# Nanobody variants against a Bacillaceae IDEAL domain-containing protein

The target is an IDEAL domain-containing protein from Bacillaceae: MYKNGFARSQMARSMSRETFLKYVATTIERQLQEWNASYAVVVLKLTDYHVWVNGTEEYYELSVAVDELEQLQKSSPYALDRHIWRLLQNQGLSIEKGYGDYIEFVMQ

Starting nanobody, numbered sequentially along its chain: QLQLVESGGGLVQAGGSMRLSCAASGSIAHDIMGWHRQAPGKQRELVAAILGPKIAYDDSVKGRFTISRDNTKNTVYLQMNSLKVEDTAVYYCARPQTATSPENYWGQGTQVTVSS

Folding the sequences together gives this model.
């Protein structure tokens, strides 16, 4: 938490909101791929930001408004990660234990 | 290496219709695919994207453009109806960047010119 949260806070403070969202999406993709290597995550910039998740047999989508992204980026080190994971979980994505502490940090 | 080739562009009168095609050199069935456009002096912008049953459009084209895919032909389409002069641009087919495939694949583009 301490060192990981500090580094994430520094990224949140220095990155644009689009760059930060892409970094978080990449982190989520890497975690998903530990469970199933075929997962992919893409960020689409339209009016809102869209995050699309492609699994082997399932497709997930969510959107994040610009002001909501700004609030999450400024909130806490893993607020954006948690928001996205909860939206995915609400759509039926099973959250498992991964390697390391990431999921425990994010989901608690 | 995936190759993408756009076709179907040309000159059309405002209010008209046009269908663009993007032929891929390999399977795109499980990929996110998109159409982008770049008007003169403007940044390239996403117009439409497709992934399986999921489809999204830029607000400026909703209701007028339809993206579709034929996986048996490895081809993505963009049906453009009720065309406006503002739709004049070079249209590019693309496979957007992902964390597992950070490189975008772009076609060469096809010019669409809408005259009043």
């Amino acid at each position: 938490m301490y060192k990981n949260g500090f580094a994430r806070s520094q990224m949140a403070r220095s990155m644009s909101r689009e760059t930060f969202l892409k970094y978080v999406a990449t982190t989520i993709e890497r975690q998903l791929q530990e469970w199933n290597a075929s997962y992919a995550v893409v960020v689409l910039k339209l009016t809102d930001y869209h995050v699309w998740v492609n699994g082997t047999e399932e497709y997930y989508e969510l959107s994040v408004a610009v002001d909501e992204l700004e609030q999450l980026q400024k909130s806490s080190p893993y607020a954006l990660d948690r928001h996205i994971w909860r939206l995915l979980q609400n759509q039926g994505l099973s959250i498992e234990k991964g390697y390391g502490d990431y999921i425990e940090f994010v989901m608690q | 290496q995936l190759q993408l080739v756009e076709s179907g562009g040309g000159l059309v009168q405002a209010g008209g219709s046009m269908r663009l095609s993007c032929a891929a050199s390999g399977s795109i069935a499980h990929d996110i695919m998109g159409w982008h456009r770049q008007a003169p002096g403007k940044q390239r912008e996403l117009v439409a994207a497709i992934l399986g049953p999921k489809i999204a459009y830029d607000d400026s084209v909703k209701g007028r453009f339809t993206i579709s895919r034929d996986n048996t032909k490895n081809t993505v389409y963009l049906q453009m109806n009720s065309l406006k002069v503002e739709d004049t641009a070079v249209y590019y087919c693309a496979r957007p960047q992902t964390a597992t495939s950070p490189e975008n694949y772009w076609g060469q583009g096809t010019q669409v010119t809408v005259s009043s």

All structures and binding effects here are computed rather than measured.

## 1. Ala49 and Tyr57

Asparagine in place of Ala49 and tryptophan in place of Tyr57, introduced into CDR2 of the starting baseline, shift predicted binding very unfavorably. Ala49 originally rests against target Trp52, while Tyr57 only grazes target Leu46. The variant has no reliable pose, and the two effects cannot be separated.

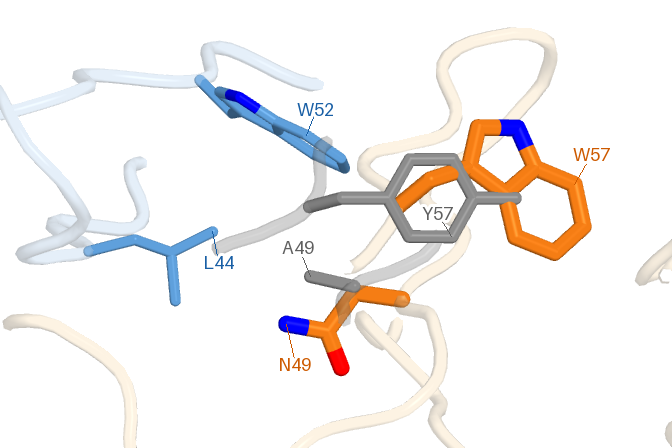
Ala49 to asparagine and Tyr57 to tryptophan, old side chains gray and new ones orange, with target Leu44 and Trp52 in blue. Dashes in these pictures mark polar contacts in a single prediction; the text follows the consensus of the predictions, so the two can differ.

## 2. Gly52

With methionine in place of Gly52, modelled binding moves downward. Glycine skims target Tyr59, and methionine adds only a brush with target Asn54. Meanwhile binder Leu51 loses its packing against that tyrosine, which may explain the cost.

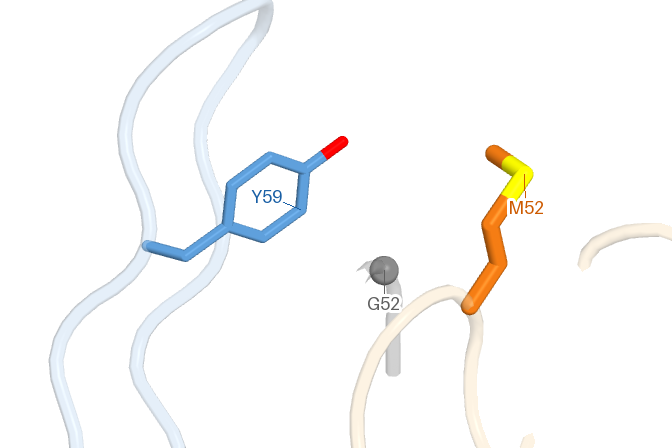
Gly52 to methionine, with target Tyr59.

## 3. Gly52 and Ala56

For tryptophan in place of both Gly52 and Ala56, the prediction is that binding is sharply down. No convincing complex forms. Ala56 normally sits against target Trp52, where an indole may not fit, though either mutation could be responsible.

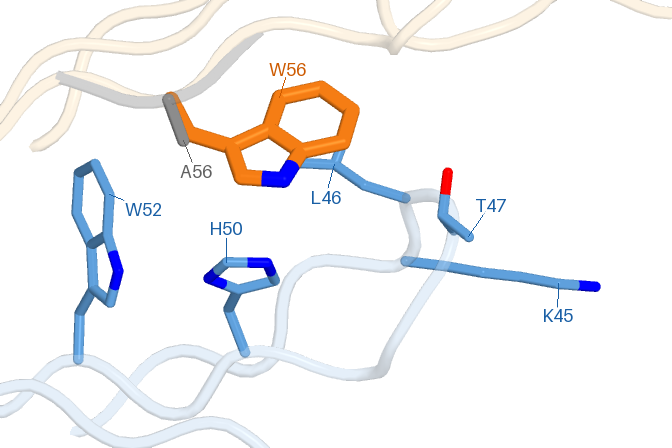
Ala56 to tryptophan, laid onto the baseline pose, with target Leu46, His50 and Trp52.

## 4. Ile32 and Gly52

Phenylalanine in place of Ile32 and asparagine in place of Gly52 shift computed binding unfavorably. The ring keeps isoleucine's contacts with target Val42 and Trp52 and adds Leu44. However, binder position 52 slips off target Tyr59 and Leu51 loses its packing there, perhaps outweighing that addition.

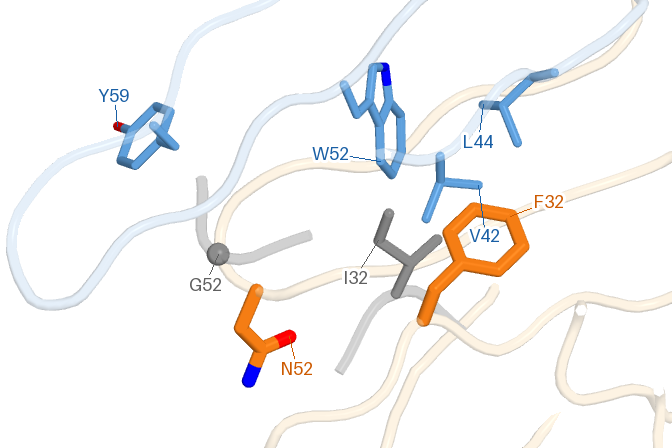
Ile32 to phenylalanine and Gly52 to asparagine, with target Val42, Leu44, Trp52 and Tyr59.

## 5. Ile55

With proline in place of Ile55, modelled binding moves neither up nor down appreciably. Both residues only graze target Trp52, and binder Lys54 loses its contact with that ring at little apparent cost. The baseline keeps isoleucine.

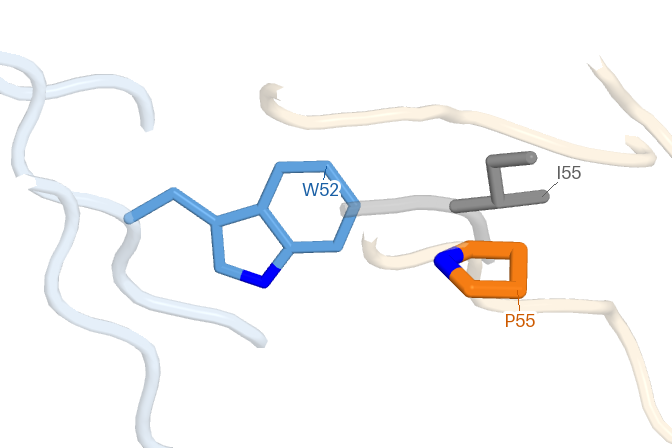
Ile55 to proline, with target Trp52.

## 6. Asp58

The prediction for glutamate in place of Asp58 is essentially flat binding. Aspartate hardly reaches target Leu46, whereas the longer glutamate lies against it and hydrogen bonds to target Thr47. The contacts do not explain why this brings no benefit, and aspartate stays.

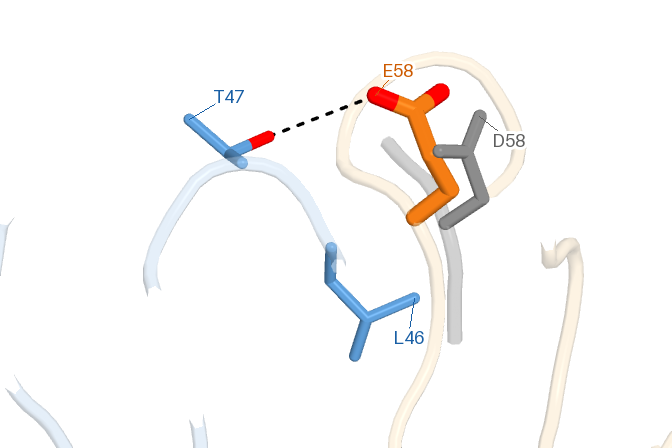
Asp58 to glutamate, with target Leu46 and Thr47.

## 7. Ala56

Phenylalanine in place of Ala56 shifts predicted binding far below the baseline. Alanine's methyl group fits against target Trp52, but the variant finds no dependable pose. Since this mutation stands alone, it suggests there is little room here.

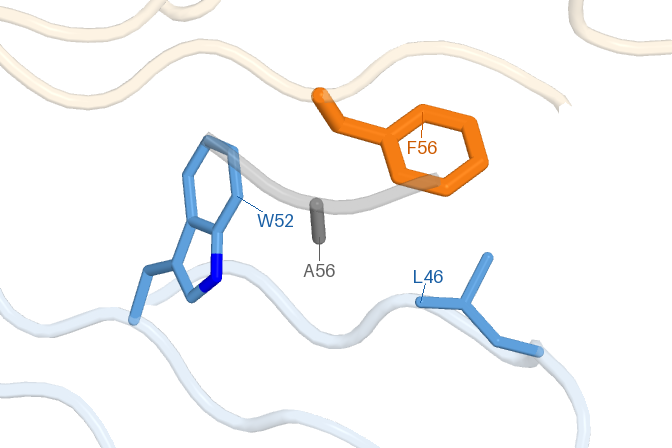
Ala56 to phenylalanine, with target Leu46 and Trp52.

## 8. Ala49

With aspartate in place of Ala49, modelled binding moves steeply downward. No trustworthy pose remains. A carboxylate replacing the methyl against target Trp52 would probably have to shed water with little compensation.

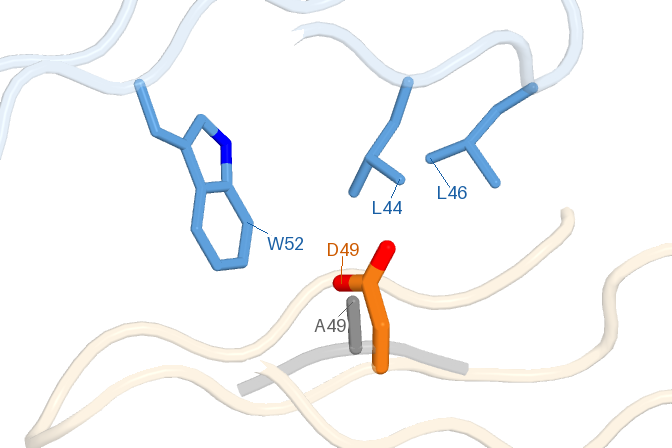
Ala49 to aspartate, with target Leu44, Leu46 and Trp52.

## 9. Ala49

For phenylalanine in place of Ala49, predicted binding is down. The ring keeps alanine's contact with target Trp52 and also reaches Leu44, Leu46 and His50. This largely nonpolar patch seems to tolerate a hydrophobic ring better than a charge, while still preferring something small.

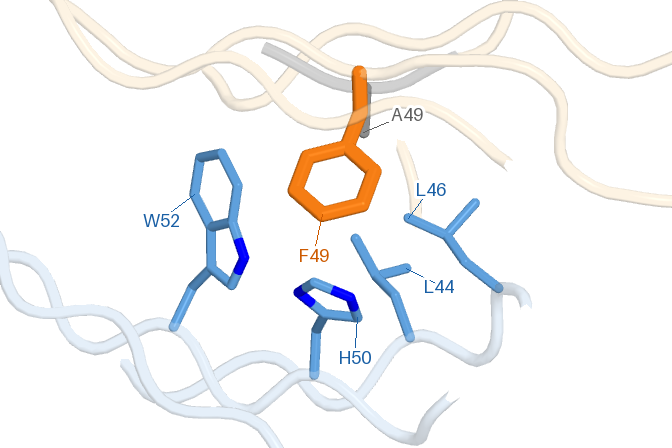
Ala49 to phenylalanine, with target Leu44, Leu46, His50 and Trp52.

## 10. Ala49 and Ala99

Tyrosine in place of Ala49 and asparagine in place of Ala99 shift computed binding very unfavorably. In the baseline, Ala49 meets target Trp52, and Ala99 of CDR3 nestles against the target helix at Thr26 and Glu29. The variant cannot be placed reliably, possibly because one or both sites become crowded.

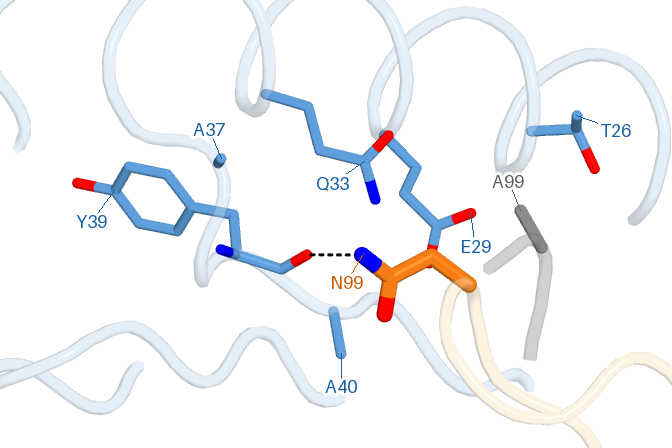
Ala99 to asparagine, with target Thr26, Glu29, Gln33 and Ala40.

## 11. Ile32 and Gly52

With phenylalanine in place of Ile32 and valine in place of Gly52, modelled binding moves downward. Phenylalanine again extends to target Leu44, but valine gives up glycine's light touch on target Tyr59, and binder Ala49 loses its packing against target Trp52. Neither mutation can be singled out.

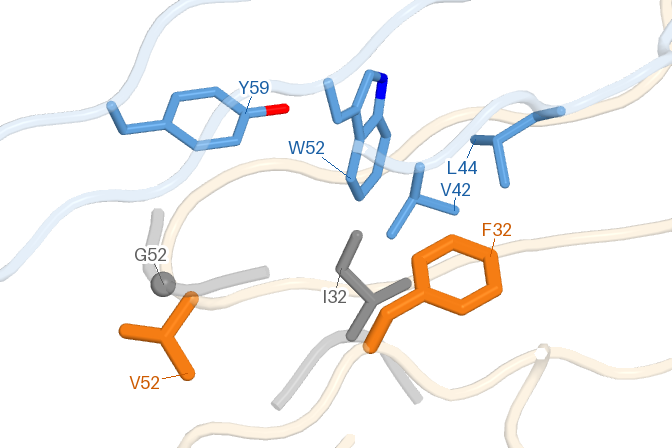
Ile32 to phenylalanine and Gly52 to valine, with target Val42, Leu44, Trp52 and Tyr59.

## 12. Gly52 and Ala56

The prediction for alanine in place of Gly52 and arginine in place of Ala56 is a large drop in binding. No credible pose emerges, as with the other bulky replacements of Ala56. Crowding against target Trp52 is plausible, though losing the glycine may contribute.

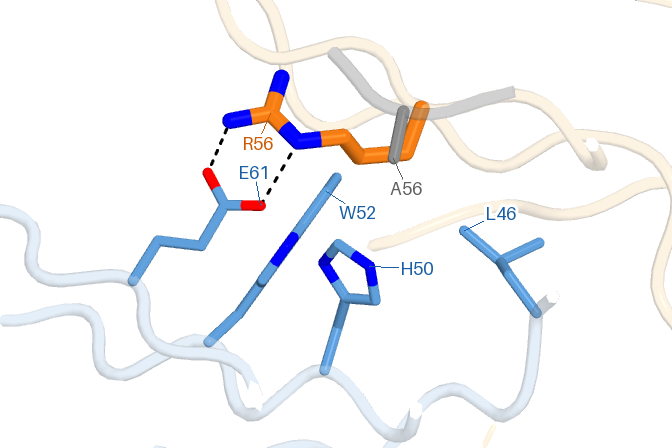
Ala56 to arginine, with target Leu46, His50, Trp52 and Glu61.

## 13. Lys54

Leucine in place of Lys54 shifts predicted binding favorably. It keeps lysine's contacts with target Trp52 and Tyr59 and adds Glu61, although binder Leu51 loses its packing against the tyrosine. A branched, uncharged side chain probably suits these aromatic rings better. This variant becomes the baseline.

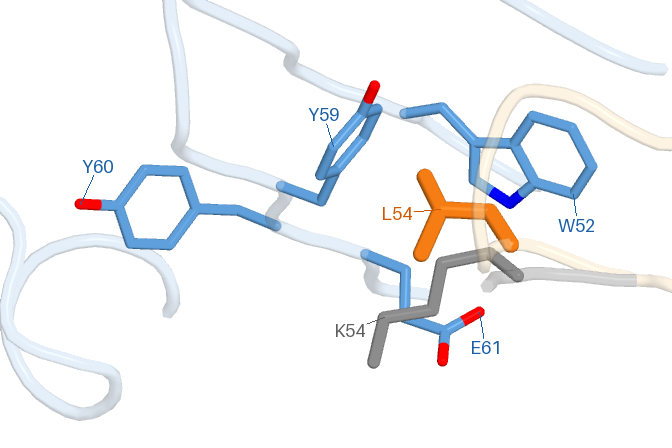
Lys54 to leucine, with target Trp52, Tyr59, Tyr60 and Glu61.

## 14. Ile32 and Ala49

With asparagine in place of Ile32 and isoleucine in place of Ala49, modelled binding falls steeply. Both original residues contact target Leu44 and Trp52 in this baseline, and the variant has no reliable pose. A buried amide, extra bulk or both could be the cause.

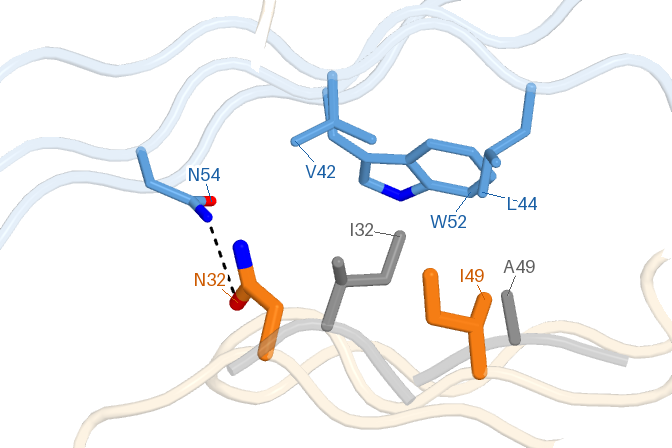
Ile32 to asparagine and Ala49 to isoleucine, with target Val42, Leu44, Trp52 and Asn54.

## 15. Pro96 and Thr98

For isoleucine in place of Pro96 and tyrosine in place of Thr98, predicted binding is up. Neither old residue engages the target steadily in the baseline. Ile96 now meets target Leu44, while Tyr98 lies along target Ala40, Val41 and Val42 and hydrogen bonds to Asn54.

Binder Ala99 also gains a main-chain hydrogen bond with target Val41, Thr100 bonds to target Glu29, and Leu51 returns to target Tyr59. The pair seems to seat CDR3 more fully, and both mutations are carried forward.

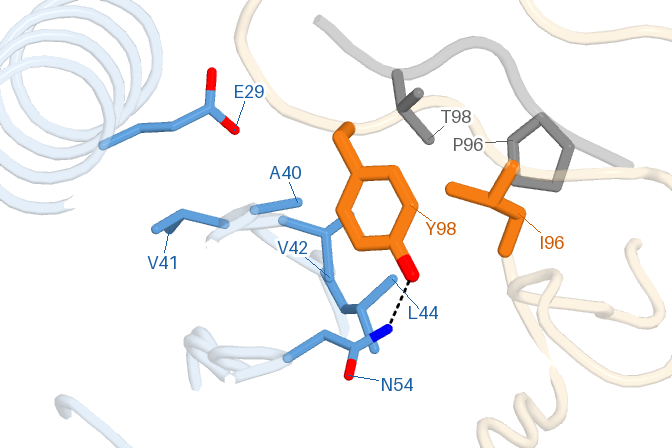
Pro96 to isoleucine and Thr98 to tyrosine, with target Glu29, Ala40, Val41, Val42, Leu44 and Asn54.

## 16. Leu51 and Ile55

Valine in place of Leu51 and threonine in place of Ile55 shift computed binding unfavorably. Valine still reaches target Trp52, Asn54 and Tyr59, and binder position 55 stays peripheral, but Tyr98 loses its hydrogen bond to target Asn54. The shorter valine may fill its space less well, though it is not tested alone.

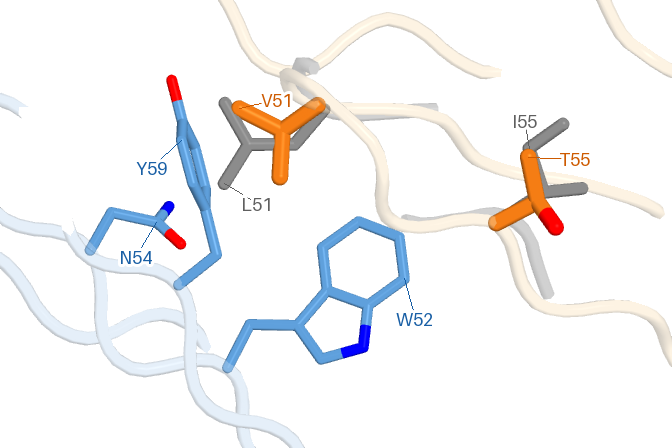
Leu51 to valine and Ile55 to threonine, with target Trp52, Asn54 and Tyr59.

## 17. Gly52 and Thr100

With glutamate in place of Gly52 and arginine in place of Thr100, modelled binding moves downward. Position 52 still just skims target Tyr59. Arginine leans on target Glu29 but, despite its complementary charge, loses threonine's hydrogen bond. Binder Ala49 gains target Leu44, while Leu54 loses target Glu61 and Asp59 loses a backbone hydrogen bond to target Thr47.

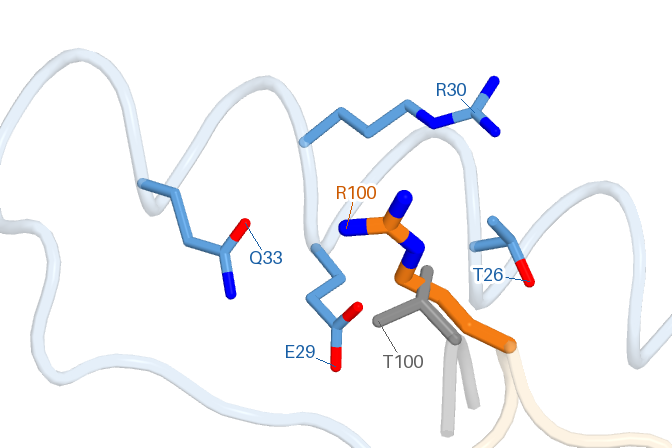
Thr100 to arginine, with target Thr26, Glu29, Arg30 and Gln33.

## 18. Leu54

For lysine back in place of Leu54, predicted binding is sharply down. Contacts with target Trp52 and Tyr59 persist, but the one with Glu61 goes. The reversal supports a preference for a hydrophobic residue here, even beside an acidic group.

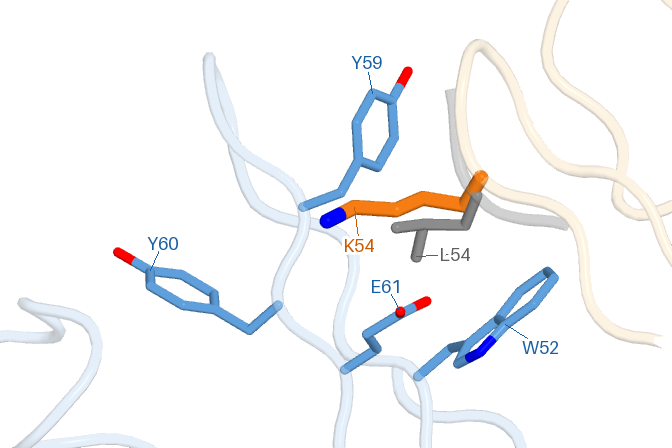
Leu54 to lysine, with target Trp52, Tyr59, Tyr60 and Glu61.

## 19. Ile32 and Gln97

Threonine in place of Ile32 and glycine in place of Gln97 shift predicted binding favorably. Their own contacts do not explain it: position 32 still rests on target Val42 and Trp52, and position 97 still grazes that valine.

Elsewhere, binder His30 gains a backbone hydrogen bond to target Asn54, and Ala49 reaches target Leu44. Binder Tyr98 trades its contact with target Val41 and its hydrogen bond to Asn54 for packing against Glu29. The smaller residues may let the loops resettle, and both are kept.

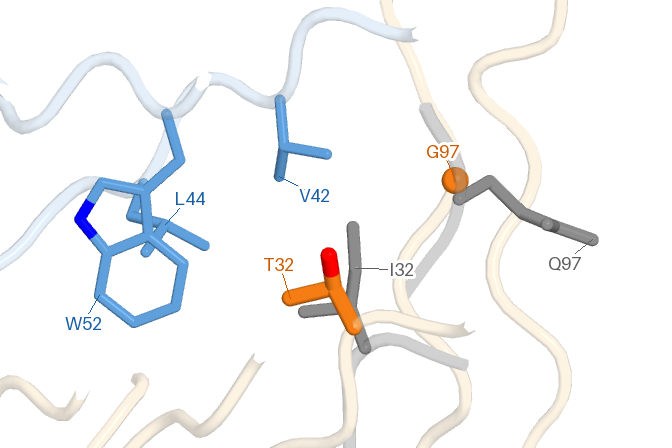
Ile32 to threonine and Gln97 to glycine, with target Val42, Leu44 and Trp52.

## What this target wants

The best design carries Thr32, Leu54, Ile96, Gly97 and Tyr98. Its interface is modelled with confidence, and it is predicted to bind far better than the start.

Final nanobody: QLQLVESGGGLVQAGGSMRLSCAASGSIAHDTMGWHRQAPGKQRELVAAILGPLIAYDDSVKGRFTISRDNTKNTVYLQMNSLKVEDTAVYYCARIGYATSPENYWGQGTQVTVSS

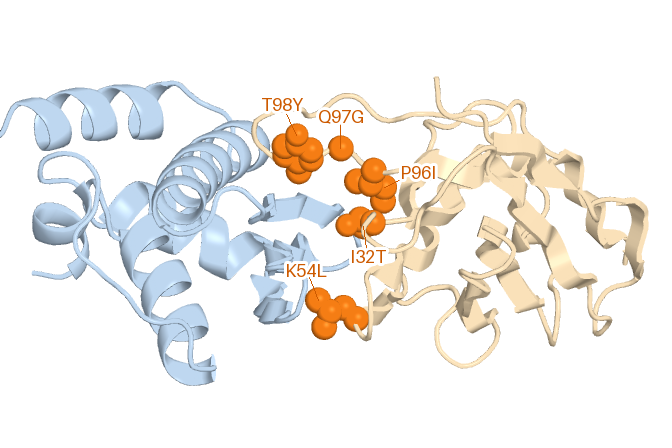
The final complex, target pale blue and binder pale orange, with side chains that differ from the start as orange spheres.

The predictions favor a close, mostly nonpolar fit to the target strands bearing Val42, Leu44, Trp52 and Tyr59. On the binder, that means small alanines at 49 and 56, leucines at 51 and 54, and a modest side chain such as threonine at 32. Glycine is preferred at 52, perhaps for its backbone freedom. Binder Leu46 and Pro53 add packing, and His30 and Asp59 add hydrogen bonds, though none of these is varied.

In CDR3, the predictions favor aliphatic Ile96 together with aromatic Tyr98, while Gly97 is supported only alongside Thr32. Compact Ala99 and Thr100 hydrogen bond to the target helix around Glu29.

The changes to avoid are bulk at binder positions 49 and 56, an acidic residue at 49, lysine at 54 and replacement of Gly52. Extra contacts alone, as with Phe49 or Glu58, do not ensure stronger predicted binding.